Scientist: The target is a thioesterase domain-containing protein from Pezizomycotina: MSPKMVDEAGEILRILGRDWRELVAGSEGYLTDEKRAGLHRHNIVWGEQDSMGHVNNVMYVRFAESARCNWILNYSQHLDPTHQRQWRELLTSRGIGLILKSITVDFKFPMTWPDRISVYHKLRSRPDEATESLVLDVLIISELRQRPAARCLEESVVYDYRTAKKSTLEPFMLHQLRNTFDLQEAAKKESHAKVQHIEQRVRHLETQTWDRPDAKEDFGSAQVP

The starting minibinder is: MSRLLEIIREIFPEFEELMSEEEKEILKKLKRRYEKGELDEEEYEEAEEIFVFVVMLQHFLRALFGDPGFFFNFRFFYSFFGRR

Predicted starting complex, target first:
């Protein structure tokens, strides 16, 4: 490869090494910046494995739960600190709170120690004034393998513990969550465009180096494999 | 060591541990060809560099698309070695 082609290949690799979480998760609409992520490079500990030598299936539910709580707390600390106390109250039984109604886990591959995980949540739909539950998609990424190890679907019911009834979200919460959904849709478009651009850059290198129009396969060569 | 291999080891230091046994065997075979004198140093370094780049890229494309558009294993190796 020419010096310019080596520089191009190197730039592509650096983009992938730096941005792969945004590219993988953002293409599905997950917001991956650290002020929004539920867990970022969280250590798996040896004791989370079971007798099969892999992270026990129940631990994936706990990872999703911890990340969900942090995802909500990010509104308290970073995204809407004016309403800090109200956001924190969602995680309590003192007023308007969230009750996990269901979680479904789709396991992609068994994780083993040592590894780290990054866990993202996204809103499945744009909430409105009538919304009484949050439906969240969850992506659990193995940092070692750099790919999704599990996906979850969570339904959390908005509940007023003072009246013991389902409730809706406060207007300021709806404003923030609607903004989050709009950012999710924008991230999907932006990440798709970035991935397509990387693919085009790679295809360009490929046609100039190892996949030239005049190339042909060597039939029956046992020396390759 | 090529410049691309230095970059790969910087951004993904455990790359060889994630390579398939088939991919590892291709690298060993390439090294044997160099050791036998079938490739000069420049040819060997270029072949190794391109192969590792394509394997690394395939790794990310599987994560992004699940079904990447590249045929990579044997076609790449043959294309590199003089189908001009």
């Amino acid at each position: 490869m020419s010096p310019k082609m080596v520089d191009e290949a190197g730039e592509i690799l650096r983009i992938l090494g730096r941005d792969w979480r945004e590219l993988v998760a953002g293409s599905e609409g997950y917001l991956t910046d650290e002020k929004r992520a539920g867990l970022h490079r969280h250590n798996i500990v040896w004791g989370e494995q079971d007798s099969m030598g892999h992270v026990n299936n129940v631990m994936y539910v706990r990872f999703a739960e911890s990340a969900r709580c942090n995802w909500i707390l990010n509104y308290s600390q970073h995204l809407d600190p004016t309403h800090q106390r109200q956001w924190r109250e969602l995680l309590t039984s003192r007023g308007i709170g969230l009750i996990l109604k269901s979680i479904t886990v789709d396991f992609k591959f068994p994780m083993t120690w040592p590894d780290r995980i990054s866990v993202y949540h996204k809103l499945r739909s744009r909430p409105d004034e009538a919304t009484e539950s949050l439906v969240l998609d969850v992506l659990i990424i193995s940092e070692l393998r750099q790919r999704p190890a599990a996906r979850c679907l969570e339904e959390s019911v908005v509940y007023d513990y003072r009246t013991a009834k389902k409730s809706t979200l406060e207007p300021f919460m709806l404003h923030q969550l609607r903004n989050t959904f709009d950012l999710q849709e924008a991230a999907k478009k932006e990440s798709h465009a970035k991935v397509q651009h990387i693919e085009q850059r790679v295809r360009h290198l490929e046609t100039q180096t190892w996949d030239r129009p005049d190339a042909k396969e060597d039939f029956g060569s046992a020396q390759v494999p | 060591m090529s410049r691309l291999l230095e970059i790969i080891r910087e951004i993904f230091p455990e790359f060889e541990e994630l390579m398939s046994e088939e991919e590892k065997e291709i690298l060993k075979k390439l090294k044997r060809r160099y050791e036998k004198g079938e490739l000069d140093e420049e040819e060997y370094e270029e072949a190794e560099e391109i192969f590792v780049f394509v394997v690394m890229l395939q790794h990310f494309l599987r994560a992004l698309f699940g079904d990447p558009g590249f045929f990579f294993n044997f076609r790449f190796f043959y294309s590199f070695f003089g189908r001009r």

Nothing here is measured; every structure and binding outcome is a model's prediction.

The first variant is Glu49→Lys/Ala63→Gln. The binder's Glu49 grazes target Met1 and Val6, and its Ala63 grazes target Val24, Gln146 and Arg147. What's the predicted binding outcome?

Colleague: A reduction. No reliable pose emerges, and neither swap can be singled out.

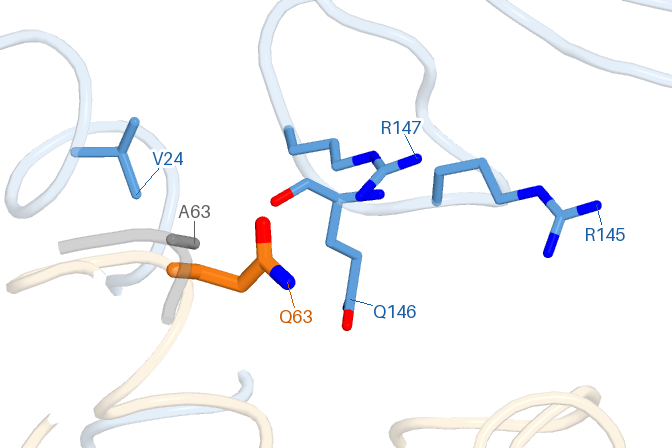
Ala63→Gln near target Val24, Gln146 and Arg147, with the old side chain gray, the new one orange and target residues blue. Only one of the repeated predictions is pictured each time, with dashes for its possible hydrogen bonds; the description keeps to bonds found in a majority of the models.

Scientist: Leu57 rests on target Val202, and Leu64 on target Leu23, Val24 and Val195. Is Leu57→Pro/Leu64→Phe an upgrade or a downgrade?

Colleague: A predicted downgrade, with no dependable pose. Proline probably disrupts the binder's third helix, though phenylalanine could also crowd its site.

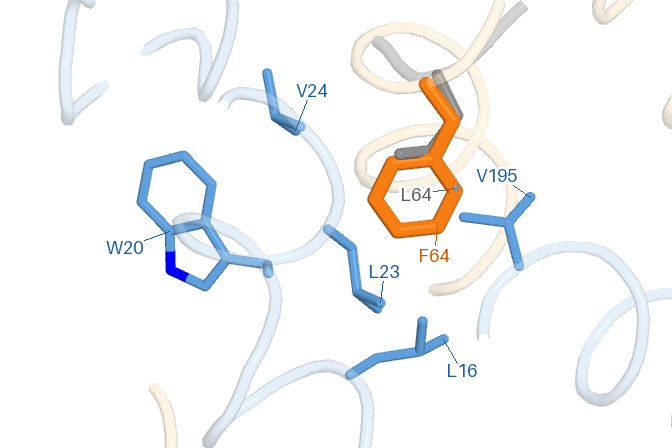
Leu64→Phe among target Leu23, Val24 and Val195.

Scientist: Phe70 has no lasting contact, and Arg83 brushes target Glu217 and Asp218. Does Phe70→Trp/Arg83→Gln make the binder less effective?

Colleague: No, about equally effective in the prediction. Neither new residue engages the target, which may be why.

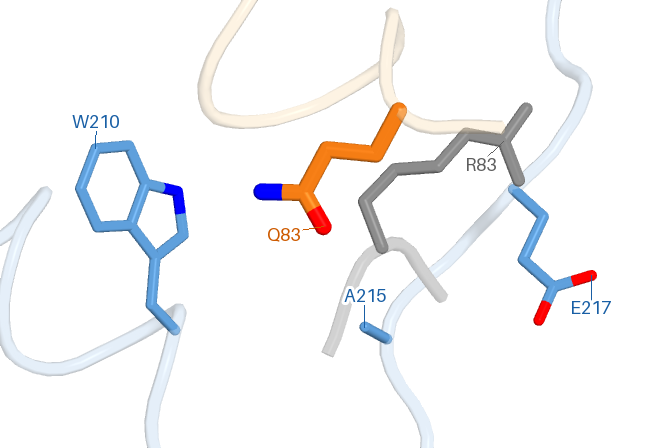
Arg83→Gln with target Trp210, Ala215 and Glu217, the old binder overlaid on the new pose.

Scientist: What comes of Glu49→Lys/Met56→Ser? Glu49 skims target Met1 and Val6, while Met56 lies against target Leu13.

Colleague: Reduced predicted binding, with no trustworthy pose. Serine may sacrifice hydrophobic packing, but both variants containing Lys49 fare worse, so either swap could be responsible.

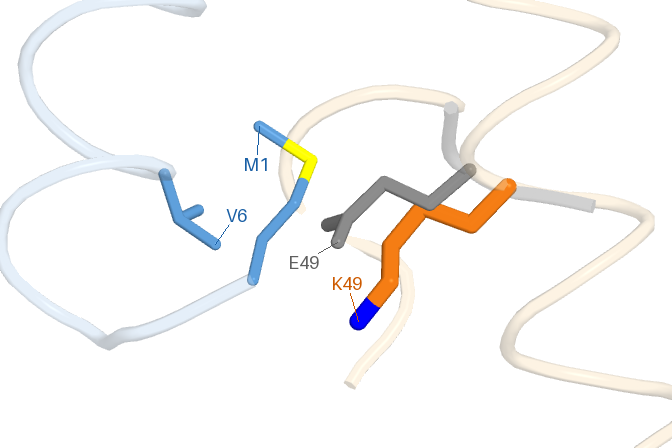
Glu49→Lys beside target Met1 and Val6.

Scientist: Leu18 leans on target Arg145, and Gly66 has no regular partner. Is Leu18→Phe/Gly66→Arg a step up or down?

Colleague: A predicted step up, and it becomes the working design. The pose shifts, Phe18 meets target Leu144, and binder Ala63 settles against target Val24. Arg66 has no stable contact here, so the ring's packing is a plausible but unisolated cause.

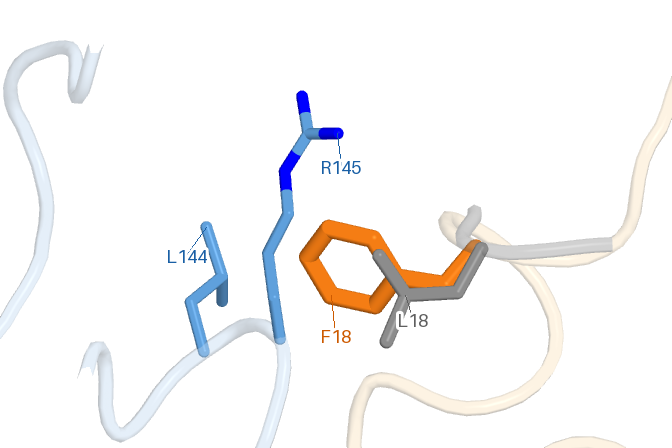
Leu18→Phe beside target Leu144 and Arg145.

Scientist: Arg33 touches target Gly220, and Phe60 sits against target Leu16, Trp20 and Gln146. Does Arg33→Phe/Phe60→Leu weaken binding?

Colleague: Yes, in the model. Phe33 finds no partner, Leu60 keeps only Leu16, and binder His59 loses its hydrogen bond to target Gln146. Leucine may be too small to span this patch.

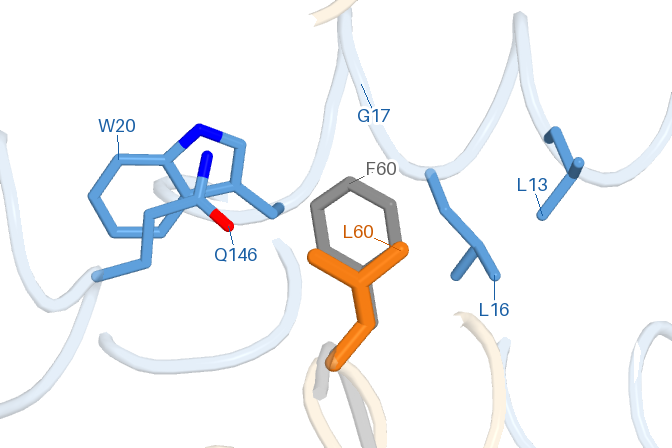
Phe60→Leu with target Leu16, Trp20 and Gln146.

Scientist: What's the outcome of Leu64→Met/Phe70→Ser/Asn73→Trp? Of these, only Leu64 has steady contacts, with target Leu23, Val24 and Val195.

Colleague: A large predicted improvement, and all three swaps carry forward. In a shifted pose, Met64 keeps those partners and Ser70 has none. Trp73, on the fourth helix, covers target Leu205, Glu206, Thr209 and Trp210, hydrogen-bonding to Thr209 and, through its backbone, Glu206. Its broad ring probably supplies a new anchor, although the swaps come together.

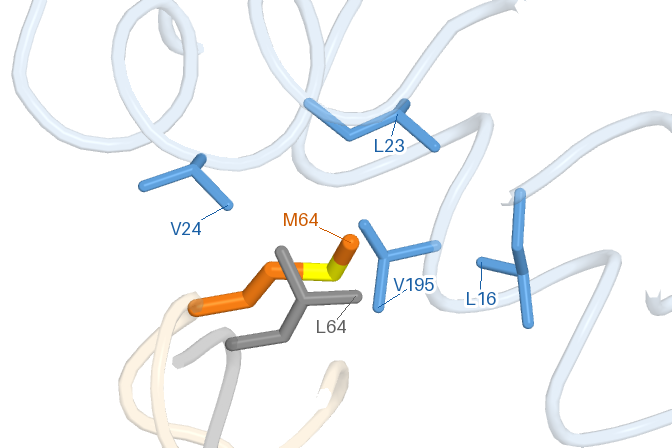
Leu64→Met among target Leu23, Val24 and Val195.

Scientist: Arg66 now touches target Val195 and forms a salt bridge with target Glu199. Phe72 meets target Trp210, its backbone hydrogen-bonding to target Glu206, while Ala47 has no partner. Is Ala47→Leu/Arg66→Ala/Phe72→Leu an upgrade or a downgrade?

Colleague: A computed downgrade. None of the new residues holds a contact, so losing the charge pair, the aromatic packing or both probably hurts.

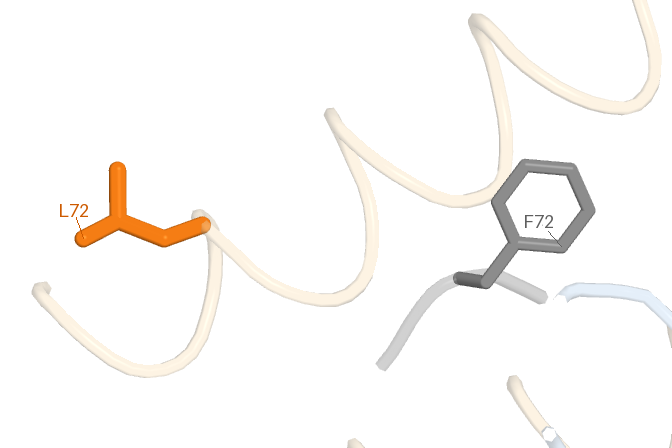
Phe72→Leu, the old binder overlaid on the new pose, with no target residue near enough to draw.

Scientist: Phe18 contacts target Leu144 and Arg145, and Trp73 covers the patch around target Thr209. Does Phe18→Leu/Trp73→Tyr render the binder less effective?

Colleague: Yes, far less, by prediction. The pose moves, Leu18 retains only Arg145, and Tyr73 has no lasting contact. This suggests that not just any aromatic ring serves at 73, though Leu18 may share the blame.

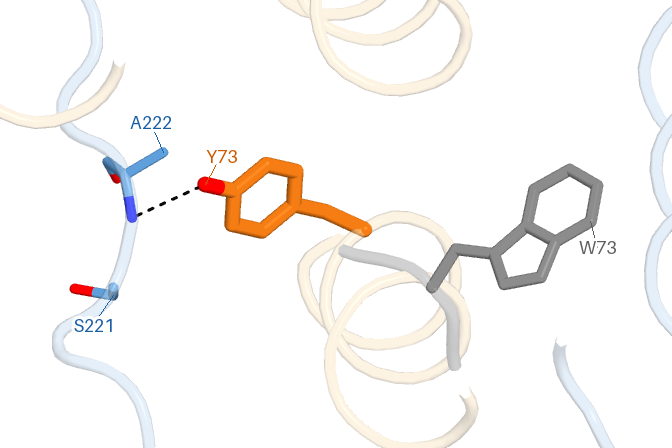
Trp73→Tyr with target Ser221 and Ala222, the old binder overlaid on the new pose.

Scientist: His59 hydrogen-bonds to target Gln146 and Arg147, while Ser70 is unengaged. What does His59→Glu/Ser70→Val do to binding?

Colleague: It brings a large predicted reduction, with no credible pose. Glutamate looks attractive beside arginine, but may fail to reproduce histidine's hydrogen bonds. Valine could also disturb the binder's loop.

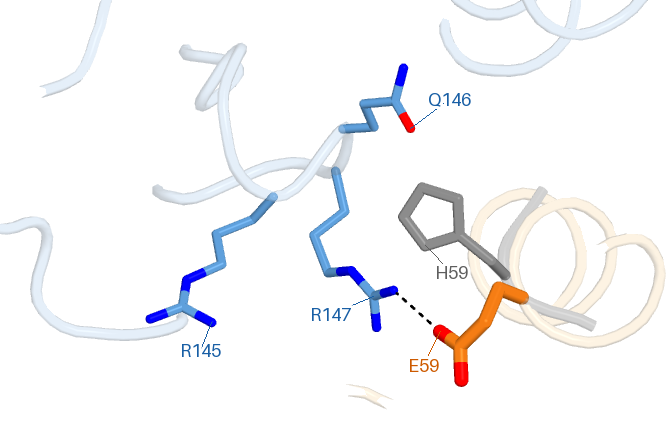
His59→Glu beside target Arg145, Gln146 and Arg147.

Scientist: Ile7 lies on target Gly10 and Arg14, and Phe71 on target Glu199, Val202, Arg203 and Glu206. Is Ile7→Ala/Phe71→Leu better or worse?

Colleague: Far worse in the model. Ala7 loses contact and Leu71 only skims Val202 and Glu206. Both smaller residues probably bury less surface, including the carbon stretches of charged target side chains.

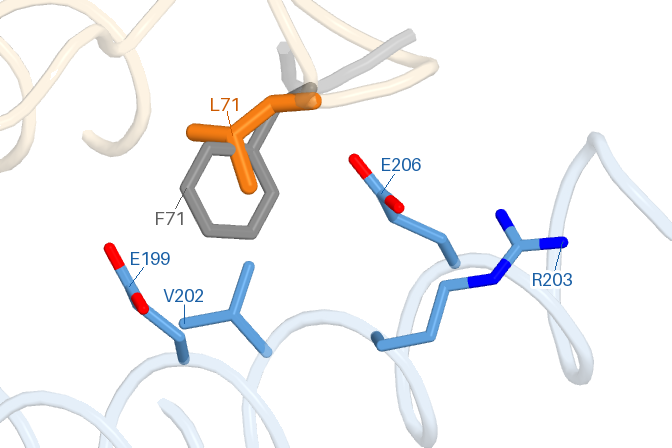
Phe71→Leu with target Glu199, Val202, Arg203 and Glu206.

Scientist: Ile8 touches target Leu13, Leu57 touches target Val202, and Phe53 reaches both, plus target Ala9, Ile12 and Leu205. Does Ile8→Ala/Phe53→Ile/Leu57→Val impair binding?

Colleague: Yes, predicted binding falls sharply, and the pose is different. Ala8 and Ile53 contact only Leu13, while Val57 moves to target Ile12 and Leu16. Shrinking all three probably underfills the hydrophobic surface between the target's helices.

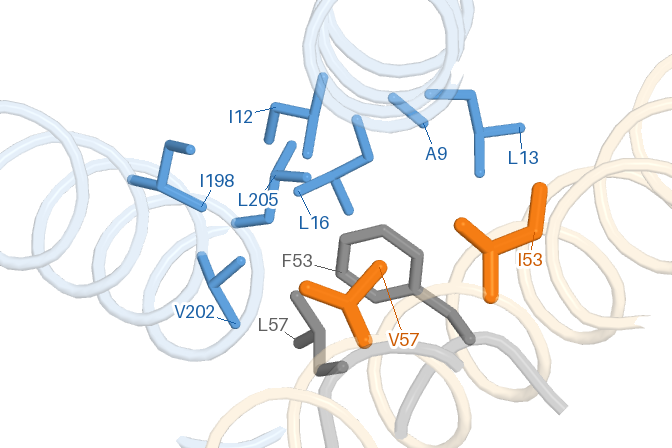
Phe53→Ile/Leu57→Val among target Ile12, Leu13, Leu16, Val202 and Leu205.

Scientist: Glu46 hydrogen-bonds to the backbone of target Met1, and Phe76 rests on target Trp210. What results from Glu46→Gln/Phe76→Gly?

Colleague: A predicted reduction. Both contacts become marginal as the pose shifts. Binder Val54 and Phe80 now reach Trp210, apparently without making up for the lost hydrogen bond or ring.

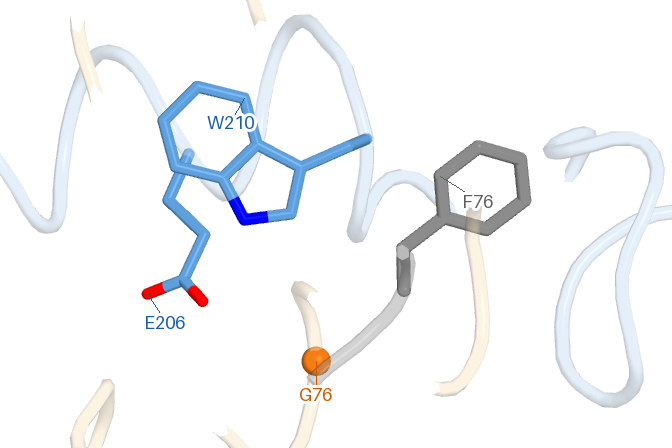
Phe76→Gly with target Glu206 and Trp210, the old binder overlaid on the new pose.

Scientist: Leu39 has no steady partner, and Glu46 has that bond to target Met1. Is Leu39→His/Glu46→Asp an upgrade or a downgrade?

Colleague: A modelled downgrade. His39 stays unengaged and Asp46 hardly reaches Met1. Taken with the glutamine variant, this suggests that both length and charge matter at 46, though neither variant isolates it.

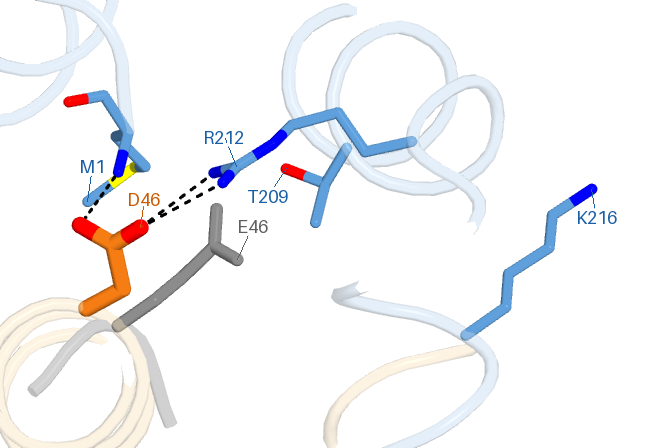
Glu46→Asp near target Met1, Arg212 and Lys216.

Scientist: Ile8 meets target Leu13, Ile50 meets target Met1 and Trp210, and Trp73 lies around target Thr209. Does Ile8→Tyr/Ile50→Leu/Trp73→Gln make the binder less effective?

Colleague: Yes, the prediction is much poorer, with no reliable placement. Losing the tryptophan is again a plausible cause, but the other swaps may contribute.

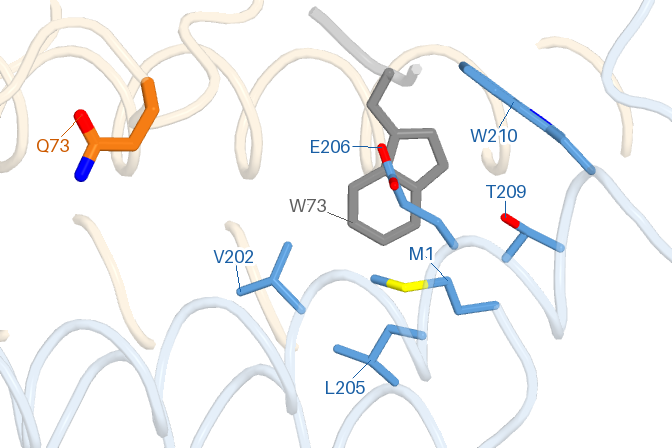
Trp73→Gln with target Leu205, Glu206, Thr209 and Trp210, the variant overlaid on the earlier pose.

Scientist: Ile7 covers target Gly10 and Arg14, and Phe72 engages target Glu206 and Trp210. What's the outcome of Ile7→Glu/Phe72→Lys?

Colleague: A large reduction in expected binding, and the pose is uncertain. Despite opposite charges nearby, these sites may depend on nonpolar packing, and burying a charge is costly.

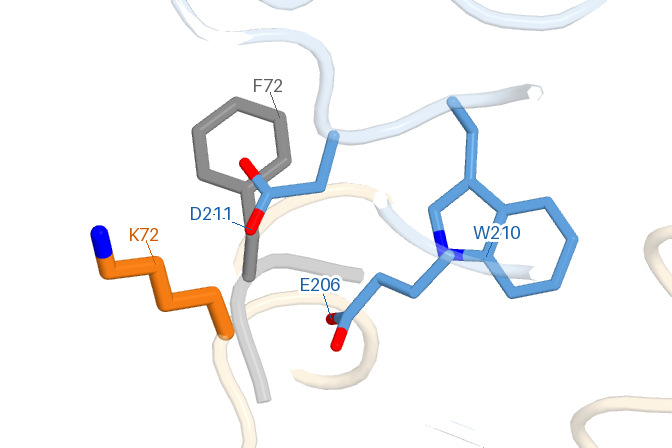
Phe72→Lys near target Glu206, Trp210 and Asp211.

Scientist: Arg3 touches target Val6 and forms a salt bridge with target Asp7, while Leu57 contacts target Val202. Is Arg3→Lys/Leu57→Val a step up or down?

Colleague: A predicted step up, and both swaps are kept. Lys3 and Val57 preserve those contacts. Binder Phe12 gains target Arg145, while binder Ile50 and Phe77 lose target Trp210, so the contacts don't clearly explain the gain. Val57 also appears in the much poorer variant with Ala8 and Ile53, a reminder not to judge one swap by its group.

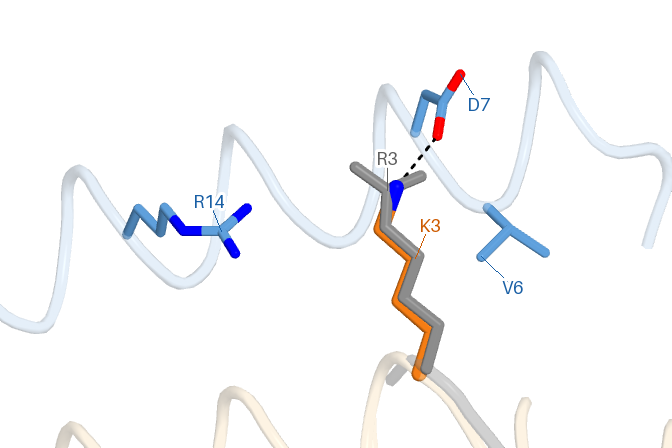
Arg3→Lys near target Val6, Asp7 and Arg14.

Scientist: Which design is best overall?

Colleague: This last one, predicted to bind far better than the start, with a confidently modelled interface: MSKLLEIIREIFPEFEEFMSEEEKEILKKLKRRYEKGELDEEEYEEAEEIFVFVVMVQHFLRAMFRDPGSFFWFRFFYSFFGRR

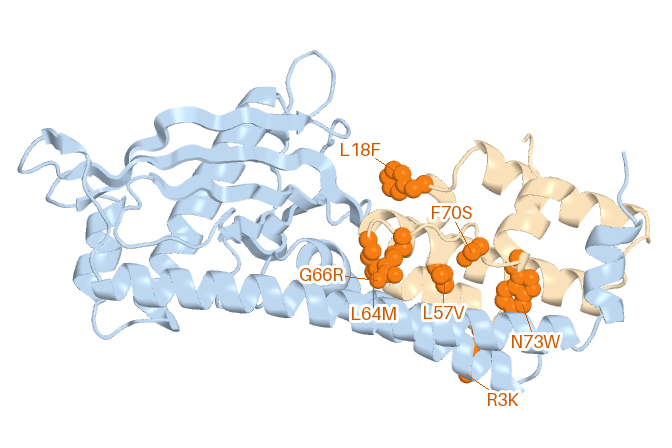
The final complex, with the target pale blue, the binder pale orange and side chains that differ from the start as orange spheres.

Scientist: What does this target want from a binder?

Colleague: The predictions favor broad hydrophobic coverage of its helices, though individual roles are inferred from grouped swaps. Binder Ile7, Phe53 and Met56 cover the area around target Leu13, Phe60 reaches target Trp20, and Met64 meets target Leu23 and Val24. Large aromatics, binder Phe71, Phe72 and Trp73, line the target helix from Glu199 to Trp210, while Phe18 suits the target loop at Leu144.

They also favor specific polar partners: binder Lys3 with target Asp7, Glu46 with the target's Met1 backbone, His59 with target Arg147, and Arg66 with target Glu199. Valine is enough at binder position 57. The predictions argue against proline there, shrinking the interface aromatics, shortening or neutralizing Glu46, lysine at 49 or 72, and glutamate at 7 or 59.